Engineer: The target is an AhpC/TSA family protein, with this sequence: MKKYSIIFIFLLTIIACNKRKLSEDEEHLNMYFNEKQHTDLSKLNNYFIVVISGNCGSCTEKTIKFLKQLGDRKNYKFSDYKKIVIIPRNNSEVLDSMKNTNIEFIVDEGFELEKYGVNFQRNAFFEFKKSQLFYKDWLYLDNVDTISKKYGFILK

The starting minibinder is: DRLFRLLMRYVRNGGNPRDLRRVRREFRRRYRSRRAQRVFDQFLENAAGYVARFREYLPDTPENRRRVRRAMRRFLREFLEYLRDRGIN

Backbone model:
Amino acid sequence: MKKYSIIFIFLLTIIACNKRKLSEDEEHLNMYFNEKQHTDLSKLNNYFIVVISGNCGSCTEKTIKFLKQLGDRKNYKFSDYKKIVIIPRNNSEVLDSMKNTNIEFIVDEGFELEKYGVNFQRNAFFEFKKSQLFYKDWLYLDNVDTISKKYGFILK
Amino acid sequence: DRLFRLLMRYVRNGGNPRDLRRVRREFRRRYRSRRAQRVFDQFLENAAGYVARFREYLPDTPENRRRVRRAMRRFLREFLEYLRDRGIN
Repeated sequence: MKKYSIIFIFLLTIIACNKRKLSEDEEHLNMYFNEKQHTDLSKLNNYFIVVISGNCGSCTEKTIKFLKQLGDRKNYKFSDYKKIVIIPRNNSEVLDSMKNTNIEFIVDEGFELEKYGVNFQRNAFFEFKKSQLFYKDWLYLDNVDTISKKYGFILK
Repeated sequence: DRLFRLLMRYVRNGGNPRDLRRVRREFRRRYRSRRAQRVFDQFLENAAGYVARFREYLPDTPENRRRVRRAMRRFLREFLEYLRDRGIN
């Protein structure tokens, strides 16, 4: 009995820690959007947020390929998800490359995400389901392929 | 702890070649694979870019130096966890 109780307590602790991490990120993003973008994220249902840090060109290039496929695809599990990309500066190359997609771009001038605790040293991917942060990951070069496969793409 | 000190020197000195070689050498002592080296180079590029952006927007005060140091420690910890969770060594 003690062995099973310890394992059960350990599992509950792991679950609580994961929910706390996502809850903190969710709170920071909500504050950022409400205060700096005048947008209440709680009124959106299912959506993606991608942060492009601007600190790694090769990571960003592959992230853009993923975003194009995510934004172009029709009759697809995530077609009705709103897709939001936060970029550090108005970048015509990025915007032009995704011109015919359903992606909404937000320019984060002034490094404001940092103030809100959304540390964007690297590119980040966030999935919200039913207005709650459901999944978060970092987008390094090798990890973008894994994320792409998770959402049903193979990047060329 | 030595990896972090070398990382801080690398980012504070603007990413010069000597500091880059030293931090890469320290990382390679524990992480030998090509995959590990490739991802670490991305981490270093990200880290240097972050510090450059921070300096662009925020003054060089003791408080801001502490913020950068805390951020870098967190970023390195998260990076090493990323490697561990994916079996990259």

Analyst: Every structure and binding outcome here is computed, and none is measured experimentally.

Engineer: Do the binder mutations N46L, R53D, Y82L and R86S together improve predicted complementarity with the target?

Analyst: No, predicted binding worsens sharply, with no reliable placement on the target. In the starting binder, N46 rests on the target's Q121 and R122, R53 meets its S53 and F111, Y82 covers its Y140 and N143, and R86 pairs with its D137. With changes across helices 3 and 4, no one mutation can be blamed.

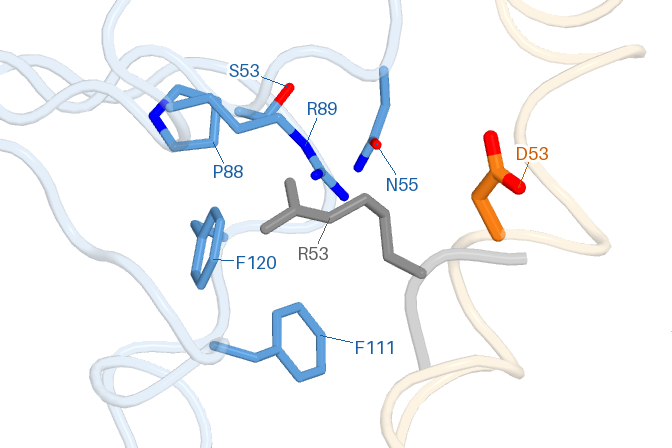
R53D, laid onto the earlier pose near the target's S53, R89 and F111, with the old side chain gray, the new one orange and target residues blue. In every panel, a dashed line is a polar contact in that particular model; a bond that most other predictions lack is treated as absent in the text.

Engineer: Does Y50F on the starting design gain or lose predicted affinity?

Analyst: Neither; it is about unchanged, so Y50 stays. Phenylalanine in this helix 3 position keeps the packing against the target's F111, E114 and Q121 but loses the hydrogen bond to E114. The ring seems to matter more than the hydroxyl.

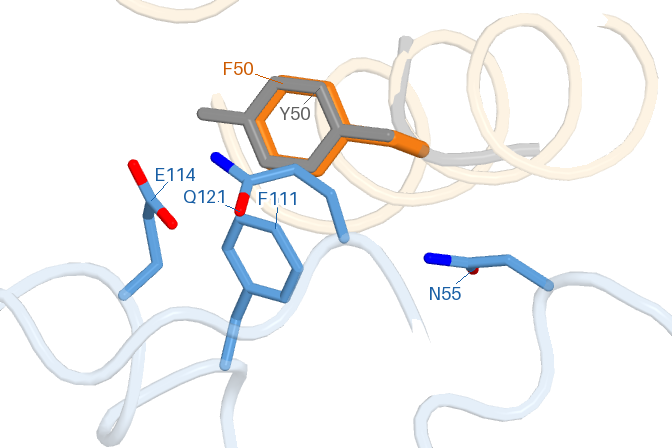
Y50F beside the target's F111, E114 and Q121.

Engineer: Say whether G49H hurts or helps predicted binding.

Analyst: It hurts and is dropped. The helix 3 glycine only grazes the target's N55, whereas histidine lies against it and hydrogen-bonds to its backbone. However, the binder's Y57 loses its hydrogen bond to the target's R89, so the added side chain may unsettle nearby contacts.

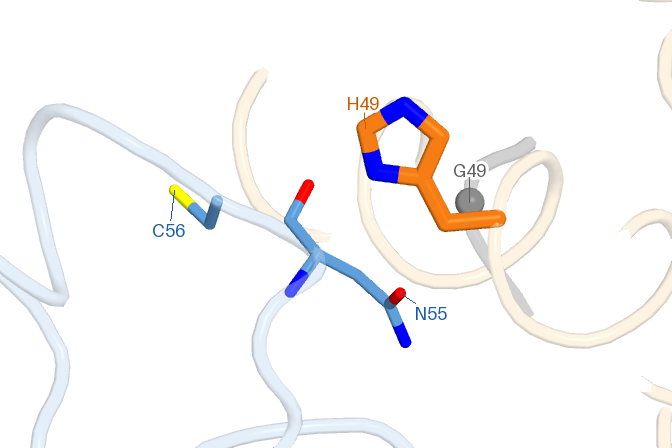
G49H beside the target's N55 and C56.

Engineer: How does predicted affinity change with L58Y?

Analyst: It rises, making this the best design so far. The leucine, in the loop after helix 3, has no lasting contact with the target. Tyrosine reaches the target's F111, joining the binder's Y50, F54 and Y57 there. Extending that aromatic cluster probably explains the gain.

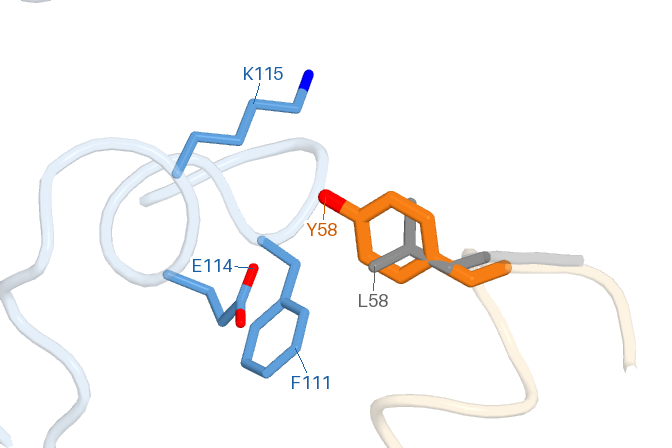
L58Y beside the target's F111, E114 and K115.

Engineer: With Y58 in place, is G49N predicted to bind tighter, looser or the same?

Analyst: Looser, so glycine stays. Like histidine, asparagine touches the target's N55 and bonds to its backbone. Meanwhile the binder's R53 trades its backbone bond from the target's S53 to P88 and nears the like-charged R89. Both replacements suggest that a bond gained here costs more elsewhere.

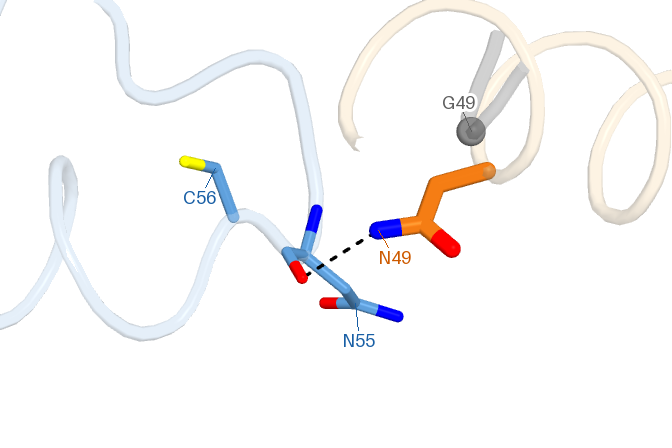
G49N beside the target's N55 and C56.

Engineer: Do Q42E, N46S, R53Q and F75N improve the modelled fit?

Analyst: Yes, predicted binding improves, and all four carry forward. On helix 3, E42 keeps glutamine's bond to the backbone of the target's L141 and adds a salt bridge to its R122, which the binder's E78 gives up. S46 hydrogen-bonds to the target's Q121 and R122, where asparagine only packed. Q53 retains arginine's contacts with the target's S53 and F111 without the charge. On helix 4, N75 hydrogen-bonds to the target's N119 and Q121, which phenylalanine merely rested against. Polar partners appear to suit this polar loop, though the credit belongs to the group.

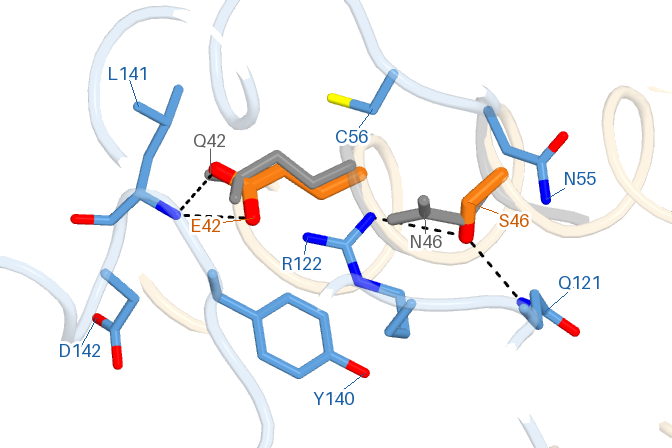
Q42E and N46S near the target's Q121, R122 and L141.

Engineer: Tell me whether E42Q with E78G gains or loses predicted affinity.

Analyst: It loses a great deal, and neither is kept. Q42 still bonds to the target's L141 but no longer pairs with its R122. On helix 4, G78 abandons glutamate's contacts with the target's N119 and W138. Removing both acids near R122 is a plausible cause, and glycine may also weaken the helix.

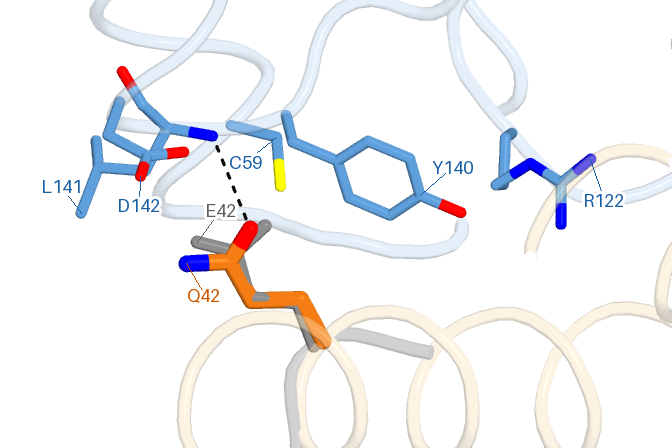
E42Q near the target's R122, Y140 and L141.

Engineer: Are R74T and Y82E together expected to hurt or help binding?

Analyst: Neither, so the best design so far stands. On helix 4, R74 only brushes the target's G117 and N119, and threonine has no stable contact. E82 keeps contact with the target's Y140 and takes over the R122 salt bridge from the binder's E42, but loses tyrosine's contacts with D142 and N143 and sits near the negative D137. These effects may cancel.

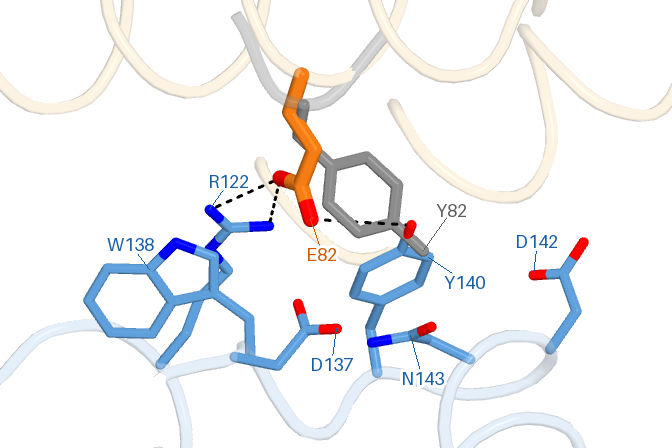
Y82E among the target's R122, D137, Y140 and N143.

Engineer: Describe the change in predicted affinity from A71I and M72L.

Analyst: It rises, and the pair joins the best design so far. On helix 4, I71 reaches the target's N119, which alanine did not, and L72 settles against its Q121, which methionine only skimmed. The branched side chains probably fill space along this loop. The binder's E42 loses its salt bridge and now meets the target's C56 and C59, so that particular charge pair seems dispensable.

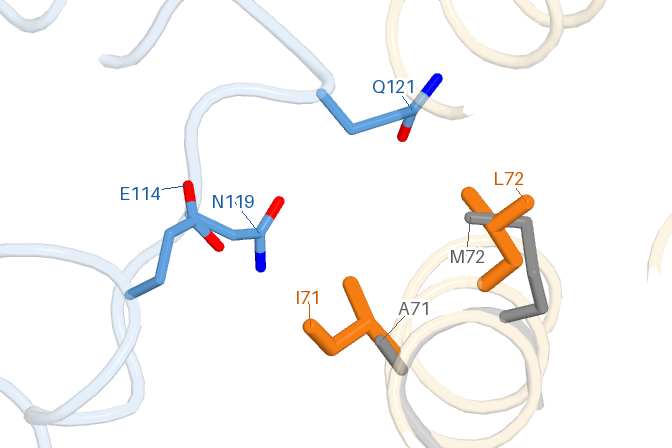
A71I and M72L near the target's N119 and Q121.

Engineer: What is the predicted verdict on A47K: tighter, looser or the same?

Analyst: Much looser, so alanine stays. On helix 3, it has only a glancing contact with the target's Q121. Lysine bonds to that residue's backbone, but the binder's F43 loses its own backbone bond to Q121 and its packing on the target's Q121 and R122. The long side chain probably crowds F43 out.

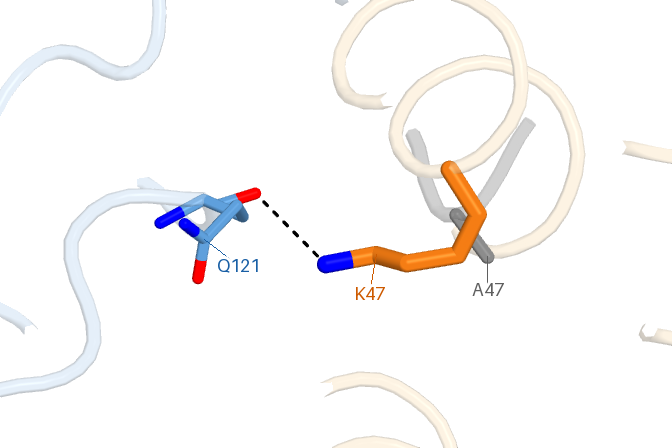
A47K beside the target's Q121.

Engineer: Do F43N, E45Y, G49T and Y57E improve predicted complementarity?

Analyst: No, predicted binding worsens greatly, leaving no dependable pose, and the set is discarded. These helix 3 changes replace F43 at the target's Q121 and R122, E45 at its C56, glycine near its N55, and Y57 at its R89, G110 and F111. Losing the aromatic rings may contribute, but the effects cannot be separated.

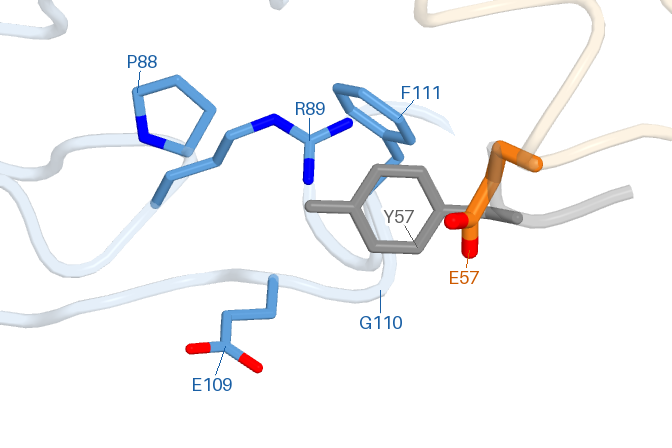
Y57E near the target's R89, G110 and F111.

Engineer: Does the variant with A47L, F54L, Y57M and F79W gain or lose predicted affinity?

Analyst: It loses heavily and is set aside. L47 hardly meets the target's Q121, much like alanine, while W79 on helix 4 adds the target's R122 to phenylalanine's contact with Y140. L54 moves from the target's F111 to E114, and M57 keeps F111 but loses tyrosine's bond to R89. The binder's Y50 and Y58 also leave F111, so a broken aromatic cluster is a likely contributor.

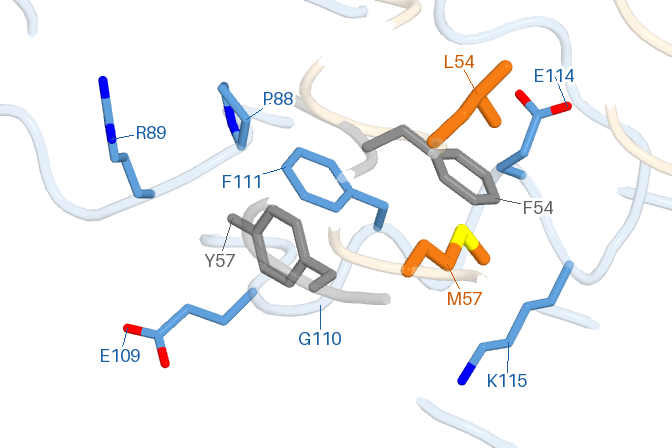
Y57M and F54L near the target's R89, F111, E114 and K115.

Engineer: Say whether N75W with R86H hurts or helps modelled binding.

Analyst: It hurts badly, so both are dropped. N75 hydrogen-bonds to the target's N119, Q121 and R122. Tryptophan lies along that loop but keeps only the bond to N119. Further along helix 4, H86 reduces arginine's salt bridge with the target's D137 to a hydrogen bond. Either change could be responsible.

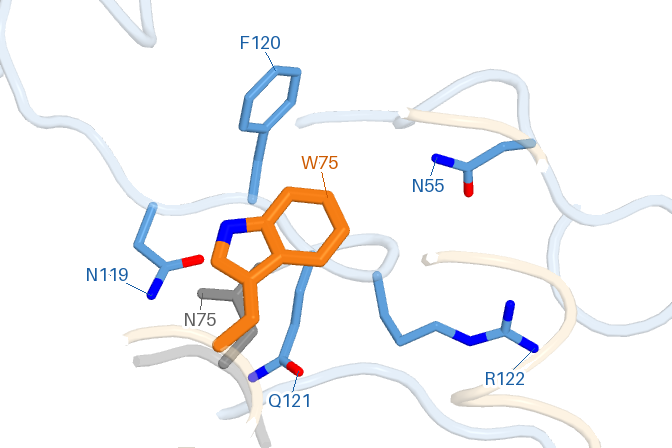
N75W beside the target's N119, F120, Q121 and R122.

Engineer: What happens to predicted affinity with E78I?

Analyst: It falls, so glutamate stays. In the best design so far, E78 pairs with the target's R122 and leans on its W138. Isoleucine keeps only W138, and the binder's N75 loses side-chain contact with R122. The binder's E42 picks up the salt bridge, apparently without compensating. Packing alone seems insufficient at position 78.

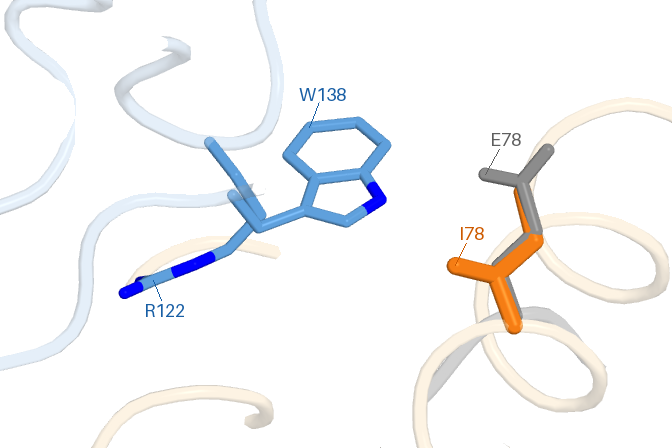
E78I beside the target's R122 and W138.

Engineer: Are S46R and R86F together predicted to bind tighter, looser or the same?

Analyst: Far looser, with no trustworthy pose, and neither is kept. S46 sits against the target's N55 and bonds to its Q121, so arginine would bring bulk and positive charge near the target's R122. F86 cannot form a salt bridge with the target's D137. Both are plausible causes.

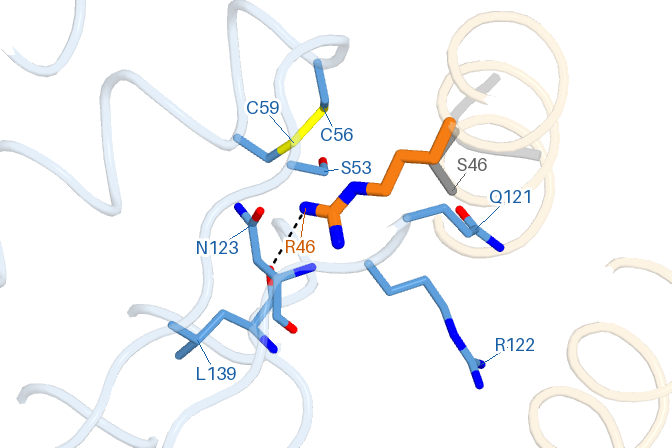
S46R near the target's C56, Q121 and R122.

Engineer: Do V39F, E42M, F43L and E56L improve the modelled fit?

Analyst: No, predicted binding worsens markedly, and these helix 3 changes are dropped. F39 covers the target's Y140 and D142 as valine did, and L56 makes firmer contact with its R89 than glutamate did. But M42 loses the bond to the target's L141, L43 loses hold of its Q121 and R122, and the binder's S46 loses its bond to Q121's side chain. The extra hydrophobic contact apparently cannot offset those losses.

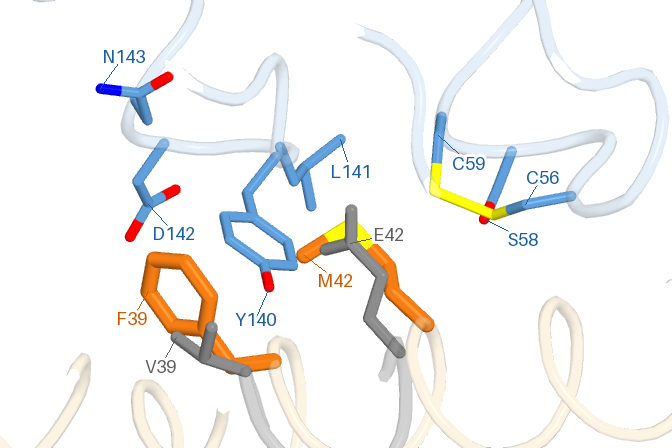
E42M and V39F near the target's C59, Y140, L141 and D142.

Engineer: Which design is best overall, and what does this target want?

Analyst: The best carries Q42E, N46S, R53Q, L58Y, A71I, M72L and F75N. It has a confidently modelled interface and is predicted to bind far better than the start: DRLFRLLMRYVRNGGNPRDLRRVRREFRRRYRSRRAQRVFDEFLESAAGYVAQFREYYPDTPENRRRVRRILRRNLREFLEYLRDRGIN

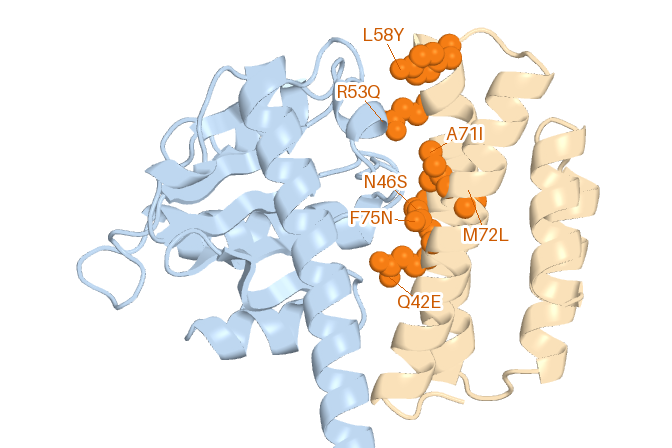
The final complex, with the target pale blue, the binder pale orange and side chains that differ from the start as orange spheres.

The predictions favor aromatic binder residues at 50, 54, 57 and 58 around the target's F111. Along the target's loop from N119 to R122, they favor compact hydrogen-bonding side chains at binder positions 46 and 75, phenylalanine at 43, branched hydrophobic residues at 71 and 72, and glutamate at 78. The best design also uses E42 to bond to the target's L141 backbone, V39, F79 and Y82 to cover its Y140, and R35 and R86 to pair with its D142 and D137. Many of these preferences rest on grouped mutations, or on residues never varied alone.

The predictions argue against enlarging the binder's G49 or A47, removing the acid at 78 and, less certainly, adding bulk at 46 or 75. A new hydrogen bond is a poor trade when it displaces established contacts.